Interviewer: What is the target, and where does the binder sit?

Designer: It is a HIRAN domain-containing protein from Alphaproteobacteria. A 65-residue minibinder lies against a group of its strands and the neighbouring loops. Every structure and binding effect described here is computed, not measured.

Interviewer: The target sequence is: MAGDKRFAKDRHRPDGKWVQATTMQNVVSVQHRKPEAQAFADAARKAEKKGLQYGVQLEHQPNNPHDPNAIAVYGISEKKGLFSKSVAEWHIGYLESELAAELVSDLISKNIQIAAELHSIYESDSGFLDFNIIVLAPPGHSESARRKSKQ

The starting binder, where the mutations go, is: QRVFDEDEIERAFRDARAADPGGSEALRRAATYFNADGTLDRERLFPAYLVLRSSPSPRPFLLRR

The predicted pose of the binder on its target:
């Protein structure tokens, strides 16, 4: 059913005060990183069943030879062993390039922190994976606030 | 896949704060993840990791050394 194919409730975000810097965004290039994307989806599903935490985070790659604005998306999941916990991460894809350039210009280049929250994970019966996230920024840097400042 | 245990995350926090004592508000907020005895609260491992991962400087690449 559709509920089984779509999971991961929103609000997996870092502590602190955050506003939405973007609307919901699809992670791109997932198919080029399918083994890591699949591993994250599997880990997130296990974490959800076990009541463990999972989410996403962003990494700006200024030294990326193809795009100095590139912002990688990492899936992150808590794992629990018999006597300890650990955190695992996987590089699952990227933000769309025009959005990444906007975020670098508006926020990262000005040393304004960004973060992300996982909105949903979709996995089809054929194994197609789709990740939706929302980019977060400190108060004052919402999508609407930035749009107004450029008018 | 990269995997980070409790000791690695605790050490990364301490190193990041020591290396940049005027660091980000997120790193200063990280003190809330420590117990009264100075150890990392294991129930807050994931939020602590997210703070490290989201820090603009230093980056959590310190966890990869």

Can the L45F/L50A variant out-bind it in the predictions?

Designer: In the binder's third helix, Leu45 rests against the target's Lys85, Ser86 and Val87, and Leu50 against its Pro14. The variant is predicted to fall far short, with no reliable placement on the target. Crowding at 45 or lost packing at 50 could be responsible.

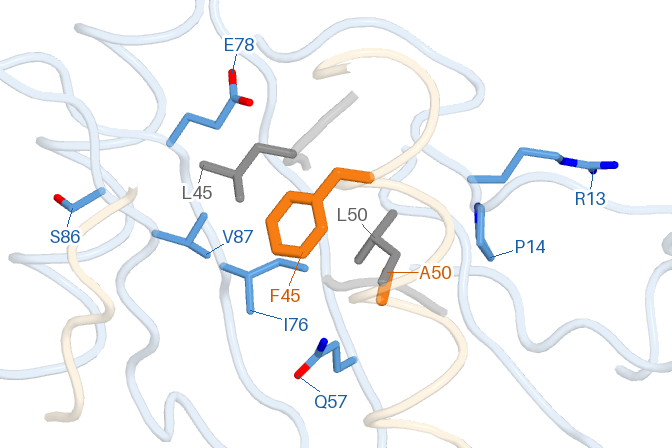
L45F/L50A near target Pro14, Ser86 and Val87, with old side chains gray, new ones orange and target residues blue. Dashes in these pictures mark polar contacts in a single prediction; the text follows the consensus of the predictions, so the two can differ.

Interviewer: How does E6Q/Y49L look for binding?

Designer: Glu6, in the binder's first helix, hydrogen-bonds to the backbone of target Lys85. Tyr49, in the third, lies on target Ile76 and Val87 and hydrogen-bonds to Glu89. The outlook is poor: predicted binding deteriorates, and the pose is uncertain. Leucine lacks tyrosine's ring and hydroxyl, a plausible cause, though E6Q may contribute.

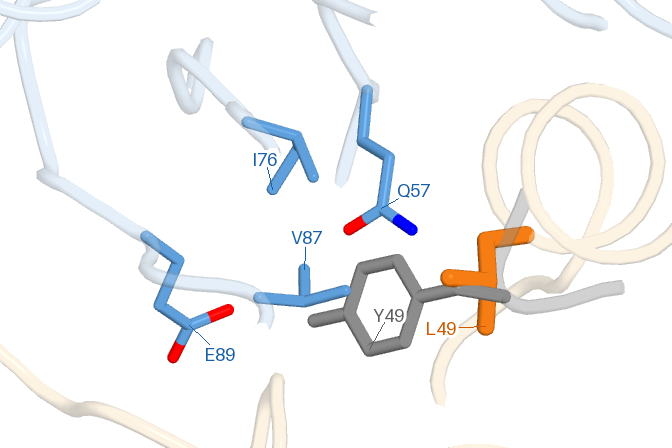
Y49L with target Gln57, Ile76, Val87 and Glu89.

Interviewer: Hypothetically, would F46Q make binding worse or better?

Designer: The binder's Phe46 reaches from the third helix to target Gln53, Tyr54, Ile76, Ser77 and Glu78. Predicted binding is far worse, and no dependable pose emerges. A flexible, polar amide is probably a poor substitute for a broad nonpolar ring on this patch.

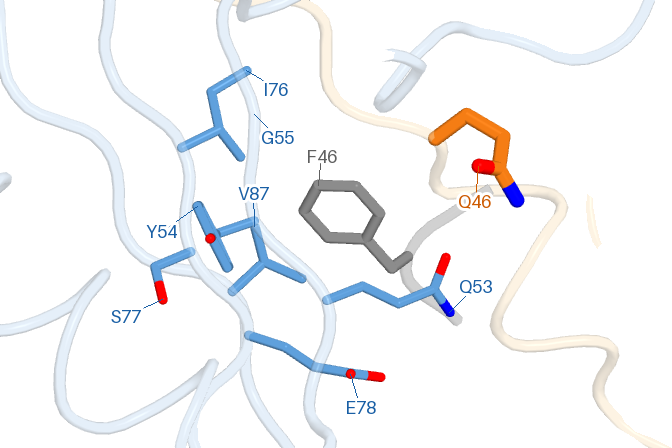
F46Q laid onto the earlier design's pose, beside target Tyr54, Ile76 and Glu78.

Interviewer: Is D5T/R29I predicted to be a poorer binder than the best design so far?

Designer: The binder's Asp5, in a loop, only grazes target Lys85 and Ser86, while Arg29, in its second helix, brushes target Asp15 and Gly16. No, it is modelled as an equivalent binder. Thr5 stays just as peripheral and Ile29 makes no lasting contact, suggesting that neither position contributes much here. The starting design stays.

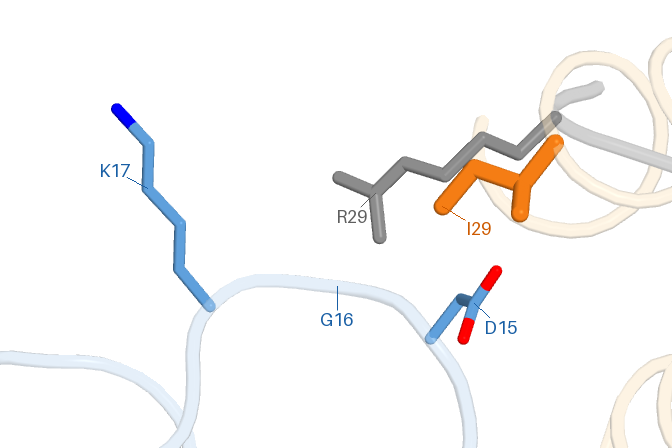
R29I with target Asp15, Gly16 and Lys17.

Interviewer: Can F46L/R59L out-bind the starting design?

Designer: This replaces the ring on the target's Tyr54 and Ile76 patch, along with a binder loop arginine that has no steady partner. No, it is predicted to fall short. Leu46 keeps most of the patch, exchanging target Ser77 for Val87, and binder Arg42 gains a backbone hydrogen bond with target Lys85. Leu59 remains unengaged. Leucine may fill the space less well than a ring, although this trial doesn't isolate it.

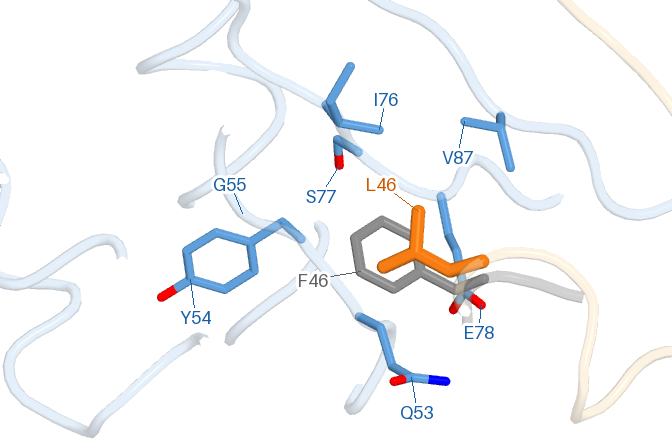
F46L with target Tyr54, Ile76, Ser77 and Val87.

Interviewer: How does F46S look?

Designer: It puts a small hydroxyl side chain where phenylalanine spans that same target patch. Very poor; computed binding deteriorates sharply, and the binder has no convincing placement. Serine probably leaves most of the surface uncovered.

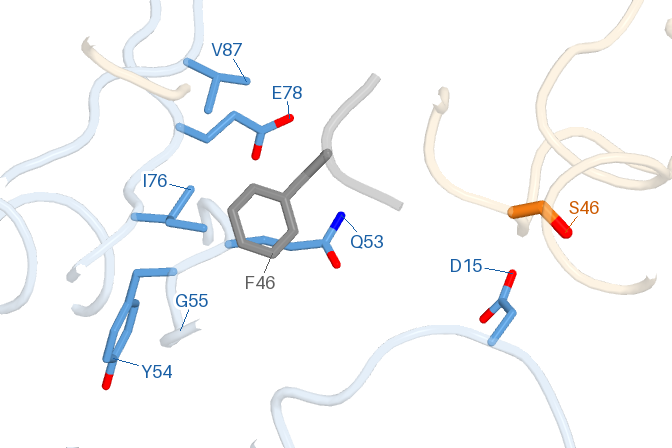
F46S laid onto the earlier design's pose, beside target Tyr54, Ile76 and Val87.

Interviewer: Would R53W make binding worse or better?

Designer: Arg53, in the binder's third helix, leans on target Gln57 and forms salt bridges with Glu59 and Glu89. Neither better nor worse, by prediction, so arginine stays. Trp53 loses the bridges but still meets target Gln57, adding a backbone hydrogen bond, while binder Arg59 now pairs with target Glu59. Those gains may offset the loss.

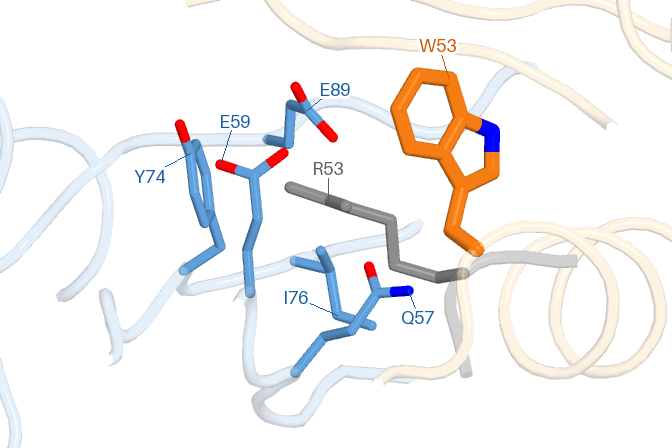
R53W with target Gln57, Glu59 and Glu89.

Interviewer: Is R2Q/E43P a poorer binder than the best design so far?

Designer: Arg2, in the binder's first strand, lies against target Glu89 and pairs with it backbone to backbone. Glu43, in the third helix, hardly reaches target Lys85. Yes, it is expected to bind more poorly, and its pose is unresolved. Proline could disturb the helix, or glutamine could forfeit attraction to the glutamate; the two can't be separated here.

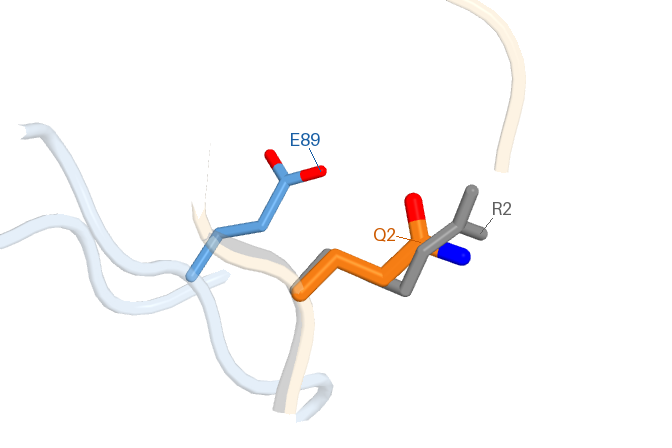
R2Q with target Glu89.

Interviewer: Can R53E out-bind the best design so far?

Designer: It reverses the charge of the binder arginine that bridges target Glu59 and Glu89. No, it falls far short in the predictions, without a trustworthy pose. Since neutral tryptophan is tolerated, repulsion from those glutamates is a likelier explanation than the missing salt bridges alone.

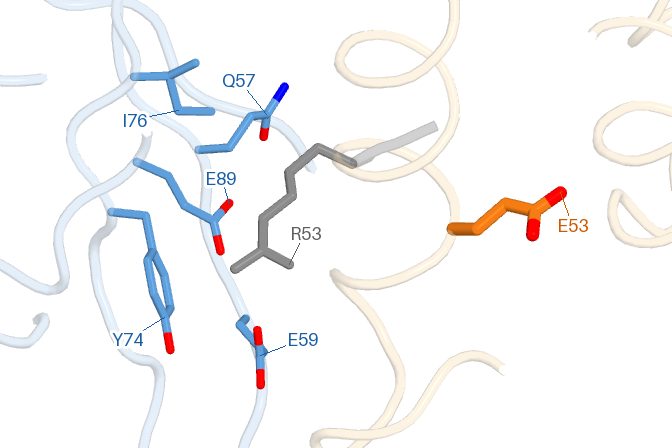
R53E laid onto the earlier design's pose, beside target Gln57, Glu59 and Glu89.

Interviewer: How does L45K look for binding?

Designer: The binder's Leu45 covers the target stretch from Lys85 to Val87. Very poor; modelled binding drops steeply, and no clear docking remains. Lysine probably brings a charge into a spot suited to nonpolar packing, and close to a target lysine too.

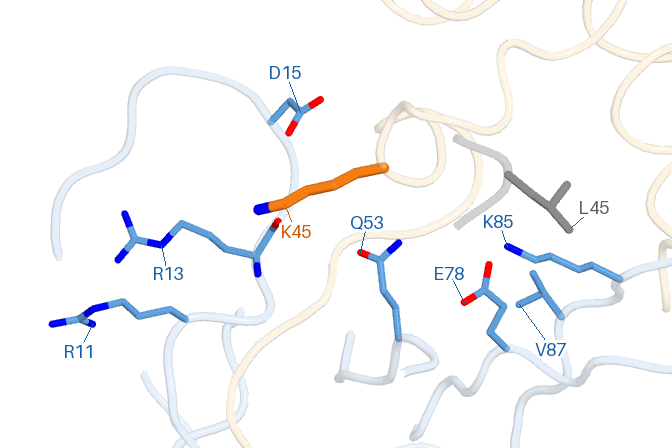
L45K laid onto the earlier design's pose, beside target Glu78, Lys85 and Val87.

Interviewer: Hypothetically, would T39R/L45F weaken binding or strengthen it?

Designer: Thr39 sits in a binder loop with no consistent target contact, while Leu45 covers the stretch just described. Binding is predicted to weaken, and the placement is uncertain. Both variants containing Phe45 lose ground, which suggests that the ring fits badly, though each carries another mutation.

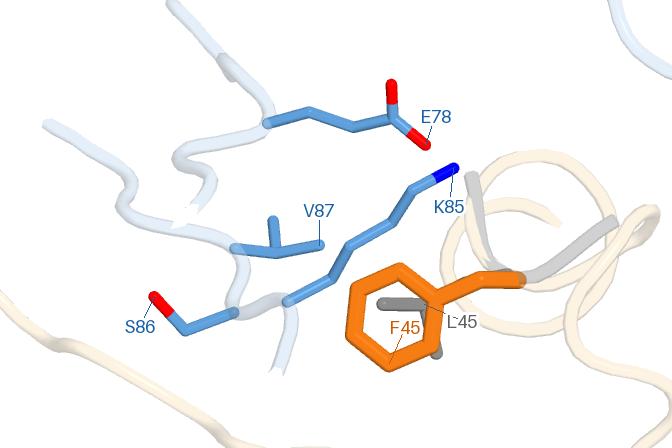
L45F with target Glu78, Lys85, Ser86 and Val87.

Interviewer: Is F46V/R53K a poorer binder than the best design so far?

Designer: It alters both the ring on the target's Tyr54 and Ile76 patch and the arginine bridging its Glu59 and Glu89. Yes, a poorer binder by prediction, with no pose firm enough to read contacts from. Valine may cover too little, and lysine keeps the charge but has a shorter reach. Either could matter.

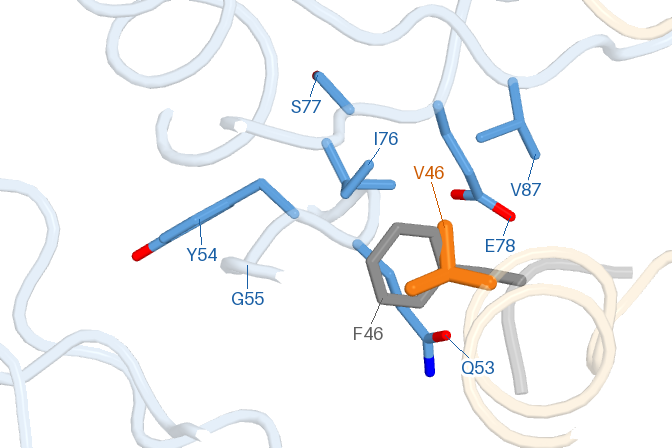
F46V with target Gln53, Tyr54, Ile76 and Glu78.

Interviewer: Can F4M out-bind the best design so far?

Designer: Phe4, in the binder's first strand, pairs its backbone with target Val87 and rests against Glu89. Yes, it is predicted to, and F4M is carried forward. Met4 keeps the pairing but loses the Glu89 contact. Elsewhere, binder Val3 settles on target Ala88, binder Arg42 gains a backbone hydrogen bond with target Lys85, and binder Arg53 presses against target Glu89, while binder Leu50 leaves target Pro14. The benefit may come from the interface resettling.

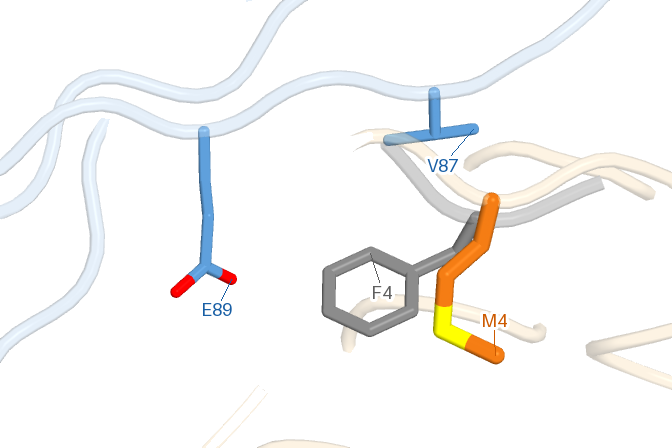
F4M with target Val87 and Glu89.

Interviewer: How does Y49F look on this new background?

Designer: The binder's Tyr49 still lies on target Ile76 and Val87 and hydrogen-bonds to Glu89. Very poor; predicted binding deteriorates greatly. Phe49 keeps the packing and gains a backbone hydrogen bond with target Gln57, but the Glu89 bond disappears. Binder Arg44 gains a salt bridge to target Asp15, while binder Arg42 loses its bond to target Lys85 and binder Leu45 leaves target Ser86. Only a hydroxyl is removed, so its hydrogen bond probably helps position the helix.

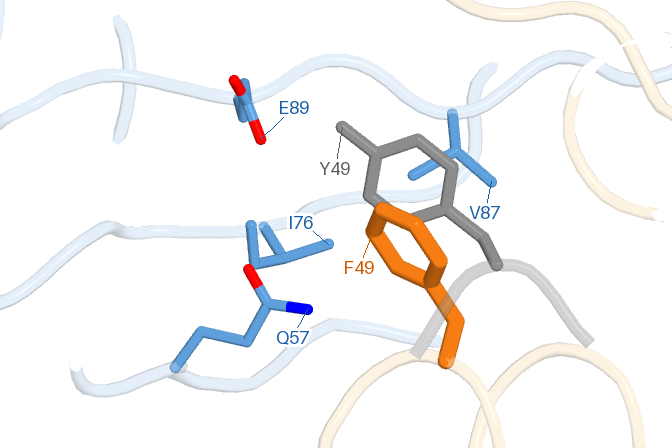
Y49F with target Gln57, Ile76, Val87 and Glu89.

Interviewer: Would M4Y/F46W make binding worse or better?

Designer: Binder Met4 pairs with the backbone of target Val87, and binder Phe46 now touches target Gln53, Tyr54, Ile76 and Glu78. Better, the predictions say, and both mutations are kept. Tyr4 retains the pairing, and both contacts and hydrogen-bonds to target Glu89. Trp46 covers the old patch plus target Ser77, Val87 and His12, hydrogen-bonding to that histidine.

Among other shifts, binder Tyr33 comes to rest on target Asp15, and binder Arg42 trades its bond with target Lys85 for packing. Binder Leu50 and Arg53 lose contacts with target Gln57 and Tyr74, respectively. Each new residue combines an aromatic surface with a hydrogen-bond donor, which probably suits this partly polar site, but neither can take the credit alone.

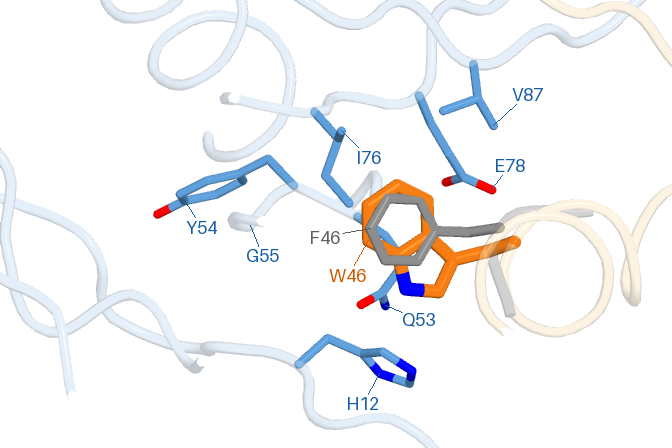
F46W with target His12, Tyr54, Ile76 and Val87.

Interviewer: With those in place, is Y49F a poorer binder than the best design so far?

Designer: Binder Tyr49 has the same target partners, Ile76, Val87 and Glu89. Yes, a poorer binder in the model, though the drop is smaller than before. Phe49 preserves the packing and loses the Glu89 hydrogen bond, strengthening the inference that the hydroxyl matters even when binder Tyr4 also bonds to that glutamate.

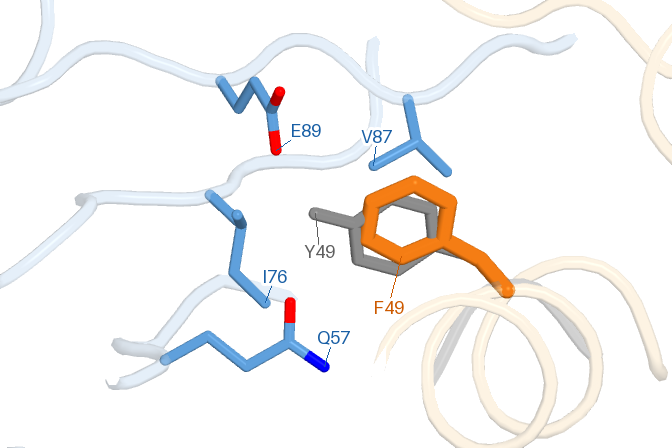
Y49F beside target Gln57, Ile76, Val87 and Glu89.

Interviewer: Can Q1N/Y4N out-bind the best design so far?

Designer: Gln1, at the binder's tip, hydrogen-bonds to target Lys79 and Trp90 and lies against the latter. Binder Tyr4 engages target Val87 and Glu89. No, it is predicted to fall far short, with no reliable pose. Asparagine shortens the reach at position 1 and removes the ring at 4, and either might loosen this end of the binder.

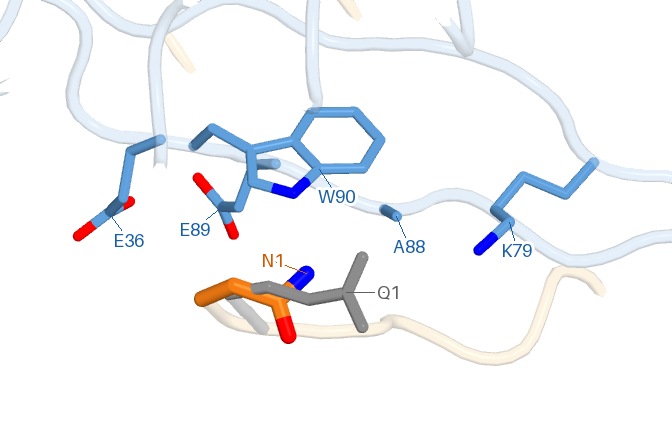
Q1N with target Lys79, Glu89 and Trp90.

Interviewer: How does R2L/R29N look for binding?

Designer: Binder Arg2 pairs with and rests on target Glu89, and binder Arg29 now hydrogen-bonds to the backbone of target Asp15. Very poor; computed binding falls sharply. Leu2 keeps both Glu89 contacts, but Asn29 has no stable partner, and binder Arg42 no longer lies against target Lys85. The lost bond, or the removal of positive charges near acidic target residues, may explain it. Neither mutation is kept.

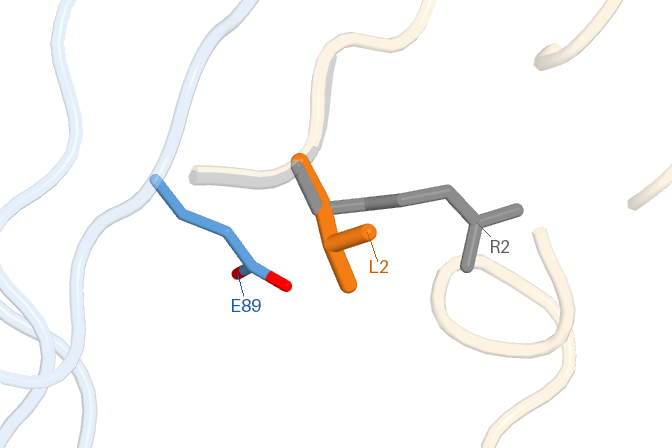
R2L with target Glu89.

Interviewer: Which design comes out best overall?

Designer: The one carrying F4Y/F46W relative to the start. It is predicted to bind far better than the starting design, with a confidently modelled interface. Its sequence is: QRVYDEDEIERAFRDARAADPGGSEALRRAATYFNADGTLDRERLWPAYLVLRSSPSPRPFLLRR

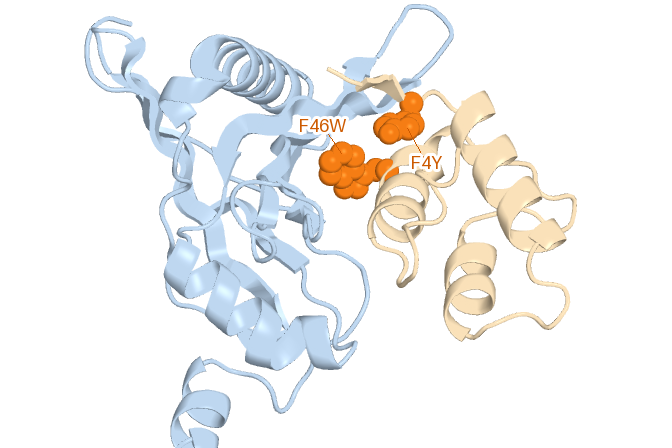
The whole final complex, with the target pale blue, the binder pale orange and the F4Y/F46W side chains as orange spheres.

Interviewer: What does this target want from a binder?

Designer: The predictions favor a short binder strand paired with target Val87 and Glu89, beside a helix that covers the surface around target Ile76. In that helix they favor leucine at 45, a large aromatic at 46 and tyrosine at 49, hydroxyl included. Tryptophan at 46 does best in combination with tyrosine at 4, though methionine at 4 also improves on phenylalanine. Binder position 53 accepts arginine or tryptophan.

They also favor keeping the binder's Gln1, Arg2 and Arg29, although that evidence comes from paired mutations, and Arg29 is replaceable in the starting design. They disfavor small or polar replacements for the ring at 46, lysine and probably phenylalanine at 45, and a negative charge at 53, facing the target's glutamates.